A helical tryptophan near the N-terminus marked the binding site on the target, an archaeal transcriptional regulator (or possibly one domain of it). The binder was a nanobody.

Target sequence: MPWDEISYTVASKTRKSVVLKLTVPRTPTFLANNLKINLANISRALTELEEKGIVECLTPDQRVGKIYSLTKKGNEVISTIKTMEET

Starting nanobody: EVQLVESGGGLVQPGGSLRLSCAASGSISRILGMAWYRQAPGKGRELVAGIISSGGTDYADSVKGRFTISRDNAKNTLYLQMNSLRPEDTAVYYCAFLAILRGADTPNTYWGQGTLVTVSS

Predicted structure:
């Protein structure tokens, strides 16, 4: 259970919201528009989550339209968050 | 305000046992999870064991079979039973609660000040 990554994610509303939307691969622009959070904050959250190994960029060589998805650890984080909140 | 008070650390010989306690006080609305971390000199902090609100537990590979995490929800108290202690278990042990305070709408992680465990070689 990736405890450090779970607590890091839920401590920020932005990080938590981003992780929950990445069950399907998304661009930063999609996330900003869908969550109604400015792009700079979305980009910061993605960078933070990527450094923790929670998300990954599927298109690292693209300059425009980078696509992000959850890692295996990121999927474990989401599963645990849902279990924590049900009780 | 939340306060976490750790106790039970000390000096012990290899093969010995210690039981750590961490009691939470303050205006906690909900506890989502609790964990023990440790930090040895010159090393980063590492997770030792965690327990989530649904009862699920997890352990670092280095302590499986030797350490047991448990809790008393009525007392908001977290425990770590450490058996078969080894010199490499020497560290400052921290408890952490992932909790929502009364009046808050998001969880935060709250840390204790740490308790030193020394296993003499």

All structures and binding outcomes were computational predictions, untested by experiment. Numbering ran sequentially along each chain and followed no antibody scheme.

In the starting model, binder A35, Y37, L47 and I52 surrounded that tryptophan, target W3. CDR3 lay along target S7, V10 and K13, while CDR1 and CDR2 reached target M84 near the C-terminus. Each variant was made from and compared with the reference, the best design up to that point, and its edits were carried forward only if they improved on it.

## Variant 1: D58F

After D58F, the binder was predicted to hold the target more loosely than the reference did. In CDR2, D58 had rested against target M1 and hydrogen-bonded to its backbone. A phenylalanine side chain cannot form that bond, a plausible cause of the decline, although the variant yielded no reliable pose.

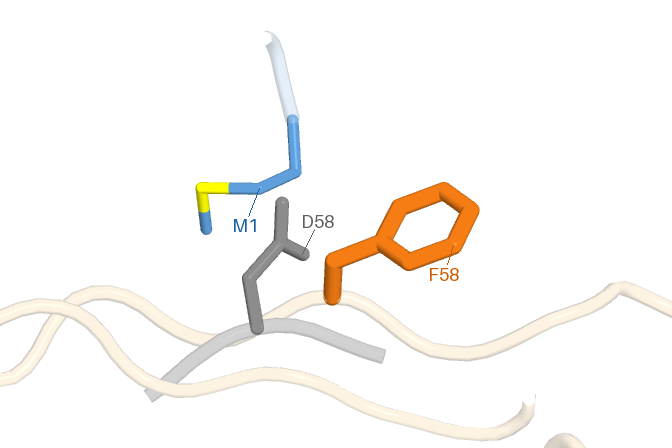
D58F beside target M1, with the old side chain gray, the new one orange and target residues blue, as in all close-ups. Here and below, any dashes link polar atoms that lie close in one sampled model; the discussion ignores those that don't recur across predictions.

## Variant 2: T57I/D58G

The set T57I/D58G underperformed the reference in predicted binding. Binder T57 had only grazed target M1, whereas glycine at 58 removed the side chain bonded to it. The complex could not be modelled confidently, but the result was consistent with a need for the aspartate.

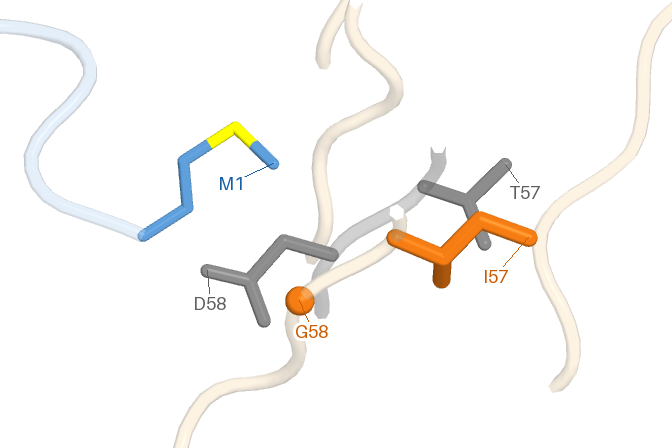
T57I/D58G beside target M1.

## Variant 3: S53E/S54T

As far as predicted binding went, S53E/S54T was detrimental. In CDR2, S53 had hydrogen-bonded to the backbone of target M84, and S54 had brushed target T83. The longer, charged glutamate may have fitted poorly so close to the backbone, but no dependable pose emerged and the edits were not separated.

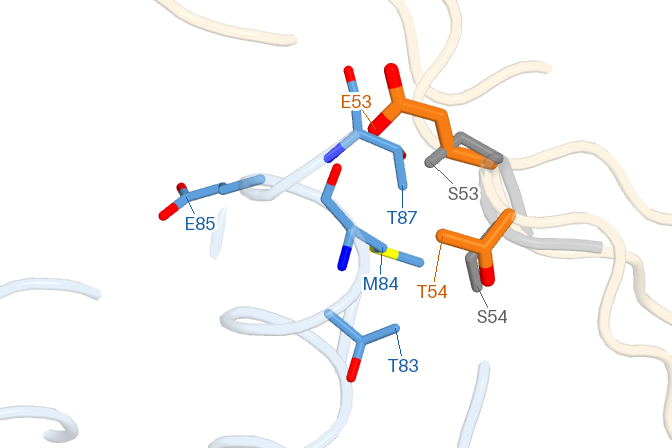
S53E/S54T laid onto the earlier pose, with target T83, M84, E85 and T87.

## Variant 4: I51L

Put simply, I51L left the modelled binder sticking to the target about as before, and it was not kept. This CDR2 residue skimmed target W3 as isoleucine, and M1 and W3 as leucine. A conservative exchange at so marginal a contact probably changed little.

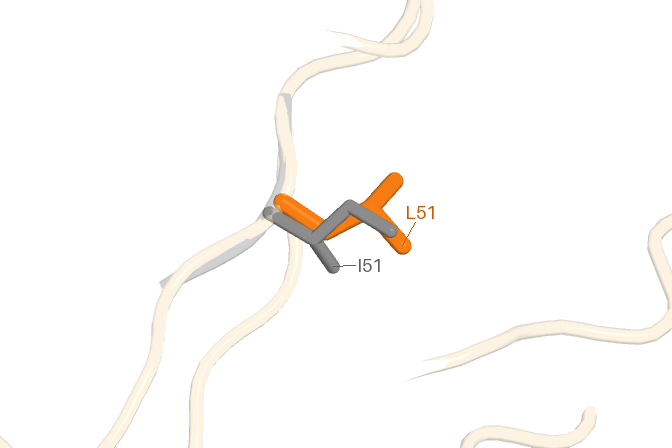
I51L, with no target residue near enough to be drawn.

## Variant 5: R30Y

After R30Y, the binder's computed grip was looser than that of the reference. R30 in CDR1 had donated a hydrogen bond to the backbone of target M84. A rigid, neutral ring may have suited the acidic C-terminal region less than a flexible cation, though tyrosine's placement remained uncertain.

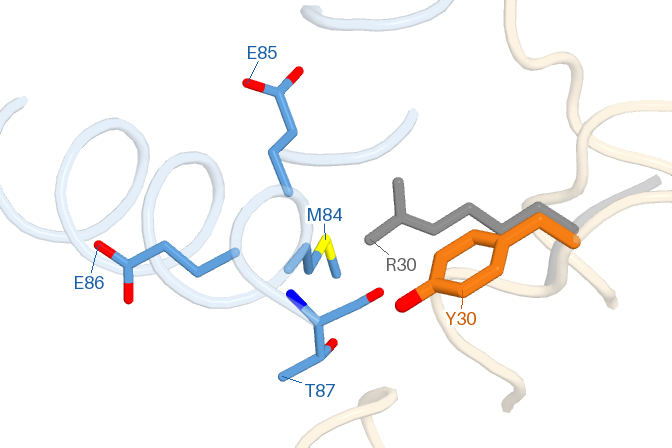
R30Y laid onto the earlier pose, with target M84, E85, E86 and T87.

## Variant 6: R30S/L98F

The pair R30S/L98F fell short of the reference in modelled binding. Serine was probably too short to reproduce the bond from R30 to target M84. Phenylalanine may also have crowded the space that L98, in CDR3, had filled against target S7, V10 and M84. No trustworthy pose was available to distinguish these explanations.

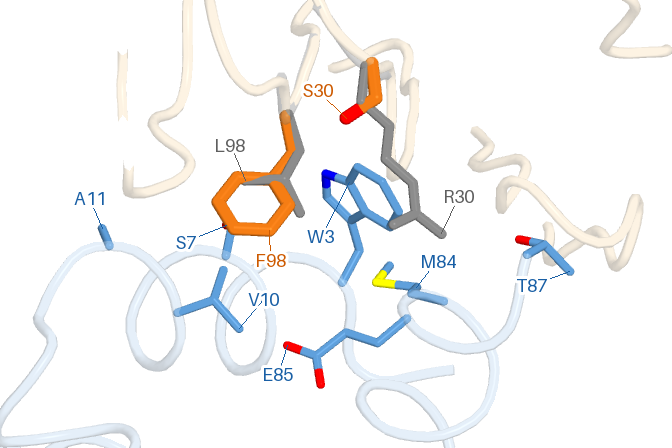
R30S/L98F laid onto the earlier pose, with target residues including W3, S7, V10 and M84.

## Variant 7: L32I/I52N

For expected binding, L32I/I52N was unfavorable. L32 in CDR1 had scarcely reached target M84, but I52 in CDR2 had nestled among target M1, W3 and M84. A polar amide in that nonpolar cluster seemed the likelier cause, although neither edit was tested alone and the pose was unresolved.

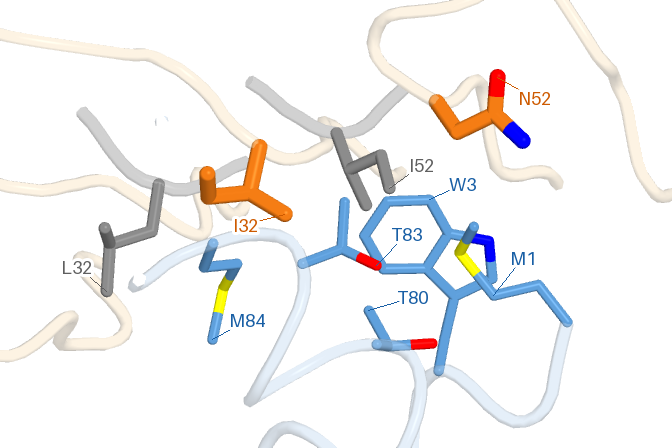
L32I/I52N with target M1, W3, T80, T83 and M84.

## Variant 8: L98E

In short, L98E was predicted to make the binder stick less tightly. It placed a carboxylate where leucine had met target S7, V10 and M84. No convincing pose was found, but burying a charge against this largely nonpolar patch was probably costly.

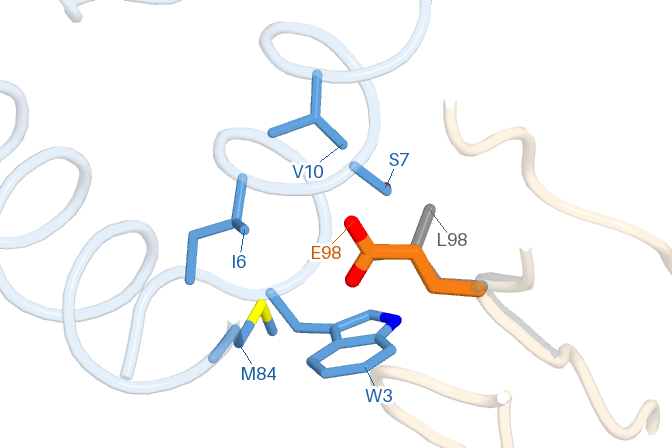
L98E laid onto the earlier pose, with target W3, I6, S7, V10 and M84.

## Variant 9: R30K/P107G

After R30K/P107G, the binder was predicted to hold the target more tightly, and it became the reference. K30 bonded to the backbone of target T87, where arginine had engaged M84. In CDR3, P107 had leaned on target V10, whereas G107 formed a backbone-to-backbone hydrogen bond with it. Binder D105 gained packing against target K13, and binder T106 shifted from K13 to target A11 and S12.

Glycine has the backbone NH and flexibility that proline lacks, which may have let the loop settle against the helix. Neither edit could be credited alone.

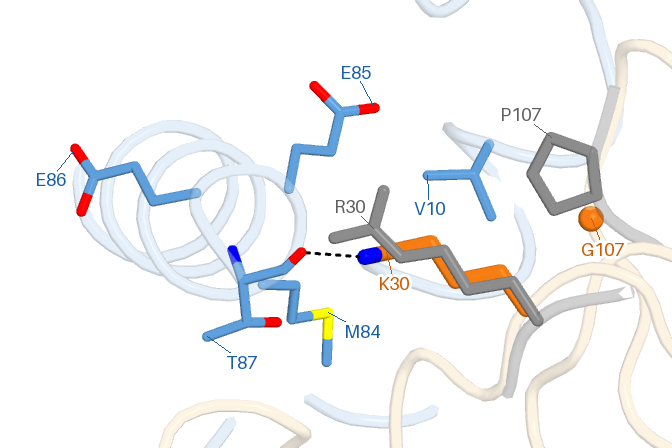
R30K/P107G with target V10, M84, E85, E86 and T87.

## Variant 10: L98S

The edit L98S underperformed the reference by a wide margin in predicted binding. Leucine had still covered target S7, V10 and M84, and the small, polar serine presumably left that space unfilled. The variant could not be positioned reliably.

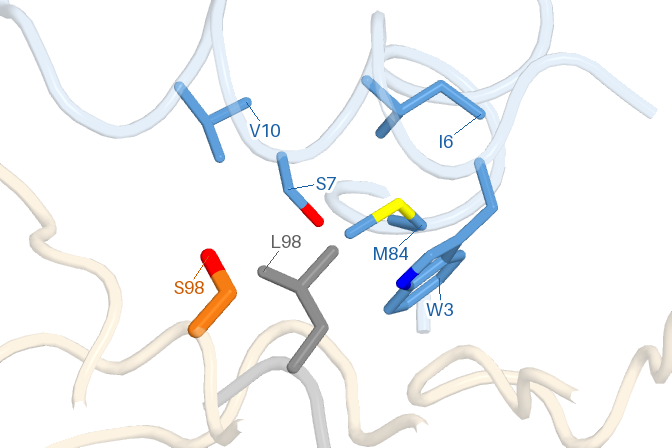
L98S with target W3, I6, S7, V10 and M84.

## Variant 11: I52V/L98Y

As far as computed binding went, I52V/L98Y was strongly detrimental. Valine shortened a side chain that had contacted target M1, W3, T83 and M84, while tyrosine enlarged the one facing target S7, V10 and M84. A gap at 52, crowding at 98 or both could have been responsible, since no clear pose was obtained.

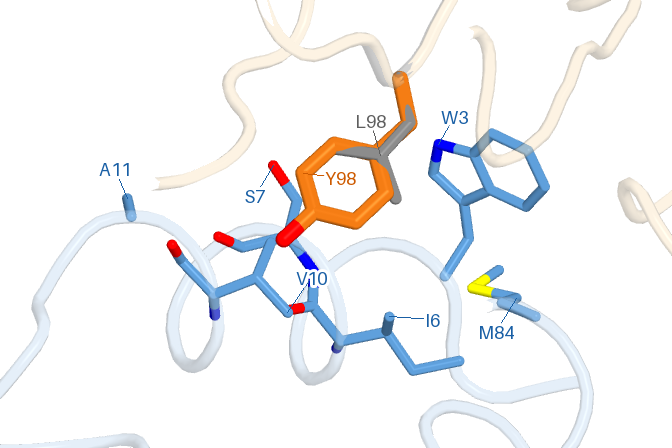
L98Y laid onto the earlier pose, with target W3, I6, S7, V10, A11 and M84.

## Variant 12: G50V

Put simply, G50V made the modelled binder stick more tightly, and it joined the reference. G50 in CDR2 had made no consistent contact, whereas valine lay against target M1 and W3, probably filling a nonpolar gap beside the indole ring.

Binder Y37 gained a hydrogen bond to target W3, and binder K30 added one to the target M84 backbone, along with contact with E85. Binder L98 lost target M84, and binder T106 lost target A11 and S12, costs that were apparently outweighed.

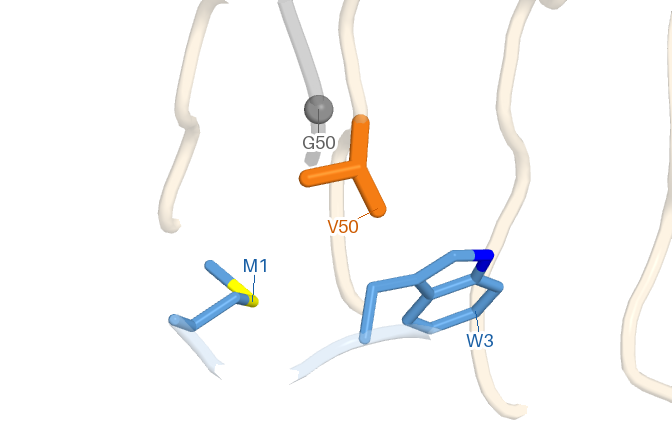
G50V with target M1 and W3.

## Variant 13: T106Y/G107F

After T106Y/G107F, the binder was expected to hold on more loosely than the reference. Y106 lay against target K13, as threonine had. F107 contacted target V10 but lacked glycine's backbone bond to it, and binder K30 lost its contacts with target M84, E85 and T87. The added aromatic surface apparently did not repay those losses.

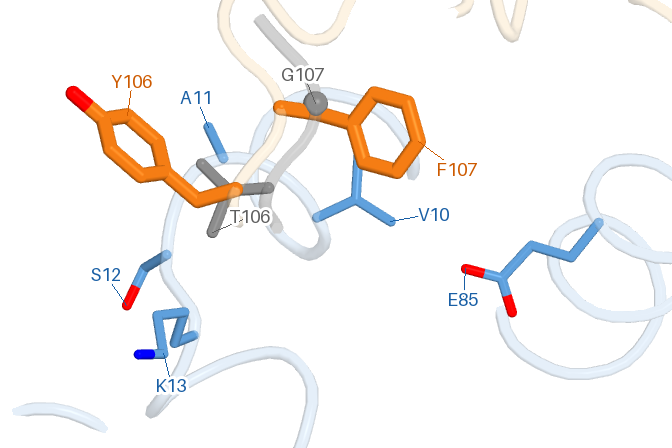
T106Y/G107F with target V10, A11, S12, K13 and E85.

## Variant 14: L98F/G107R

The set L98F/G107R stood far below the reference in predicted binding. L98 had contacted target W3, S7 and V10, and G107 had bonded to V10, but the binder now adopted a different pose. F98 met target L58, T59 and I67, while R107 formed a salt bridge with target E56, bonded to the C57 backbone and touched L58 and P60. The move suggested that the larger side chains no longer fitted the original site.

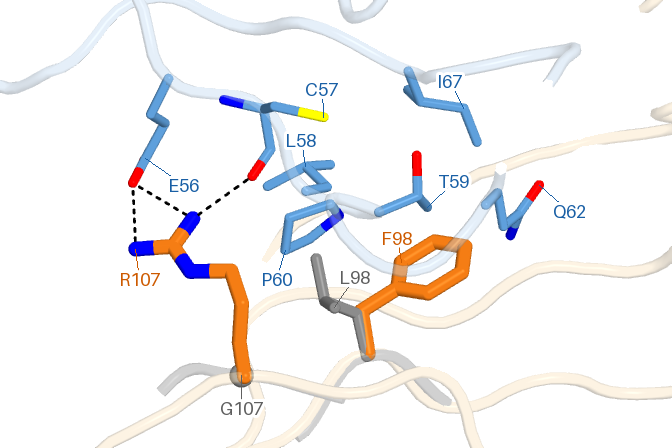
L98F/G107R with the old binder laid onto the new pose, near target residues including E56, C57, L58 and I67.

## Variant 15: K30L/S54T

Where modelled binding was concerned, K30L/S54T was harmful. K30 had bonded to the backbone of target M84 and T87 and rested on E85, whereas leucine, with no side-chain donor, merely grazed T87. Binder T54 made firmer contact with target T83, and binder T106 reached target A11, but these gains seemed insufficient to replace the lysine's bonds.

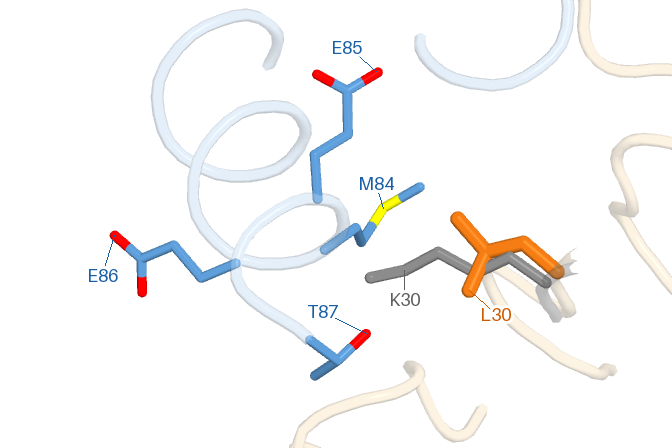
K30L with target M84, E85, E86 and T87.

## Variant 16: T106V/N108L

In plain terms, T106V/N108L was predicted to make the binder stick more tightly, and both edits entered the reference. T106 had lain against target K13, and N108 had lacked a stable partner. Both new CDR3 residues settled on target A11, although binder K30 lost its packing on target E85. Aliphatic side chains plausibly suited the alanine's methyl group, but their separate contributions were unknown.

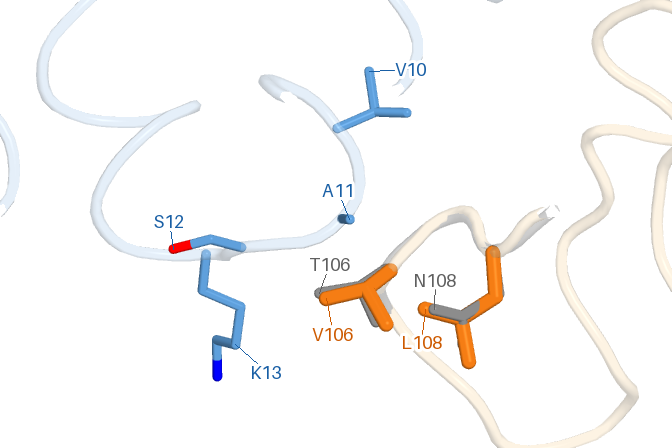
T106V/N108L with target V10, A11, S12 and K13.

## Variant 17: V50G/G107A

After V50G/G107A, the computed hold was looser than that of the reference. G50 gave up valine's packing against target M1 and W3, while A107 kept the backbone bond to target V10 and added packing there. Binder L98 exchanged target W3 for M84, binder I52 gained target T83, and binder K30 lost its bond to M84. Given the effect of G50V alone, the reopened gap was the likelier cause.

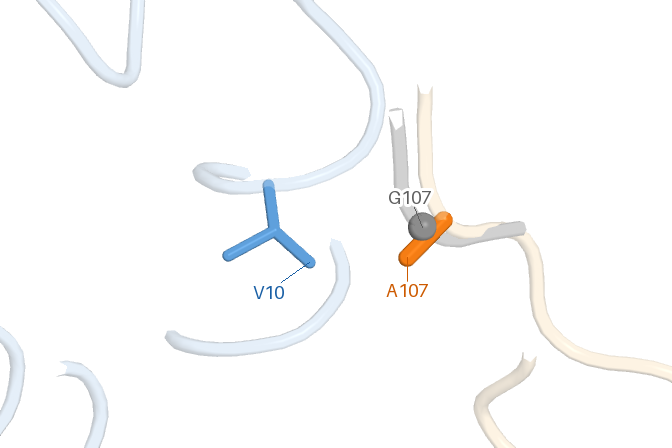
G107A beside target V10.

## Variant 18: G33M/L108I

The pair G33M/L108I greatly underperformed the reference in predicted binding. G33 in CDR1 had hardly touched target W3, whereas methionine pressed against W3, I6 and M84. However, binder L47 and I52 lost W3, and binder Y37 lost its bond to target D4, suggesting that methionine displaced established contacts. I108 also failed to keep leucine's contact with target A11, so either edit could have contributed.

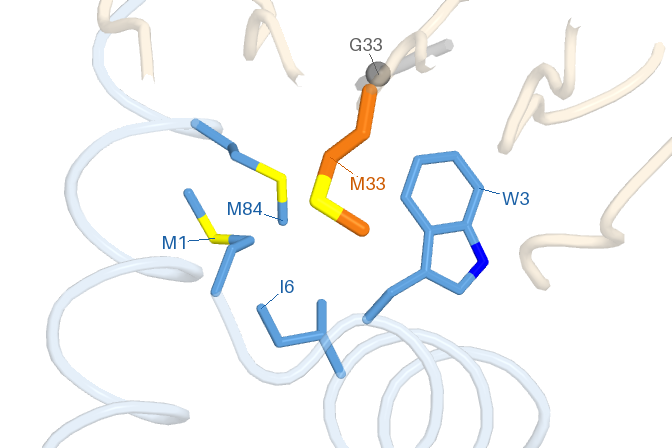
G33M with target M1, W3, I6 and M84.

## Variant 19: S54R/T57N

As far as predicted binding went, S54R/T57N was severely detrimental. S54 had only skirted target T83 and T87, whereas arginine lay on E86 and bonded to the T87 backbone. N57 lost threonine's faint contact with target M1. Meanwhile, binder K30 and S53 lost their bonds to target T87 and M84, respectively. Although its charge suited this acidic region, arginine may have competed with the existing donors.

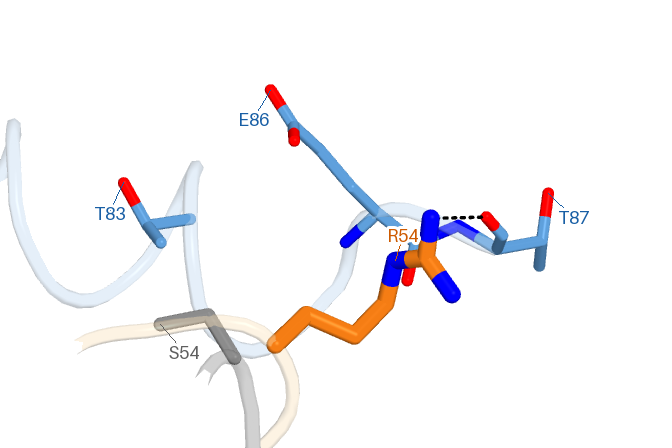
S54R with target T83, E86 and T87.

## Final design

The best design was variant 16, which carried R30K/G50V/T106V/P107G/N108L. It was predicted to bind far better than the starting nanobody, and its interface was modelled with moderate confidence.

Final sequence: EVQLVESGGGLVQPGGSLRLSCAASGSISKILGMAWYRQAPGKGRELVAVIISSGGTDYADSVKGRFTISRDNAKNTLYLQMNSLRPEDTAVYYCAFLAILRGADVGLTYWGQGTLVTVSS

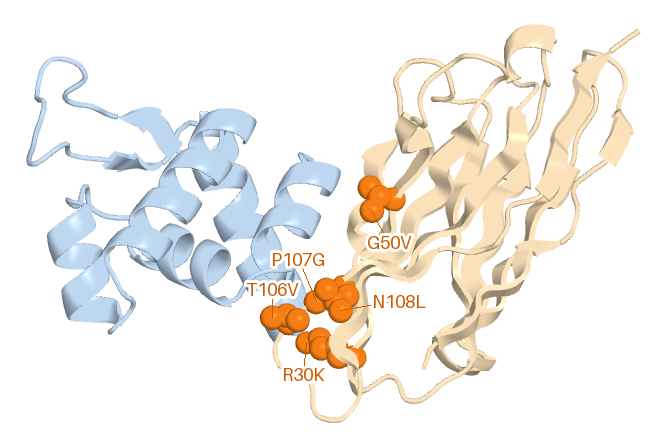
The whole final complex, with the target pale blue, the binder pale orange and side chains that differ from the start as orange spheres.

## What the predictions favored

The predictions favored a close-fitting nonpolar enclosure for target W3, built from binder A35, L47, V50, I52 and L98. Valine at 50 was the only gain isolated by a single edit, and every variant that replaced L98 with a charged, small or aromatic residue fared worse.

Around this core, the preferred contacts were polar: binder Y37 to target D4, binder D58 to the target M1 backbone, binder D105 to target K13, and binder K30 and S53 as donors to the target's C-terminal backbone. In CDR3, the models favored a small residue at 107 able to bond through its backbone to target V10, flanked by valine and leucine over target A11.

The predictions argued against polar residues in the core, bulky ones at binder positions 33, 54 and 107, and removal of the hydrogen-bonding side chains at 30, 53 and 58, although much of this evidence came from paired edits. New contacts tended not to help when they came at the expense of these anchoring bonds.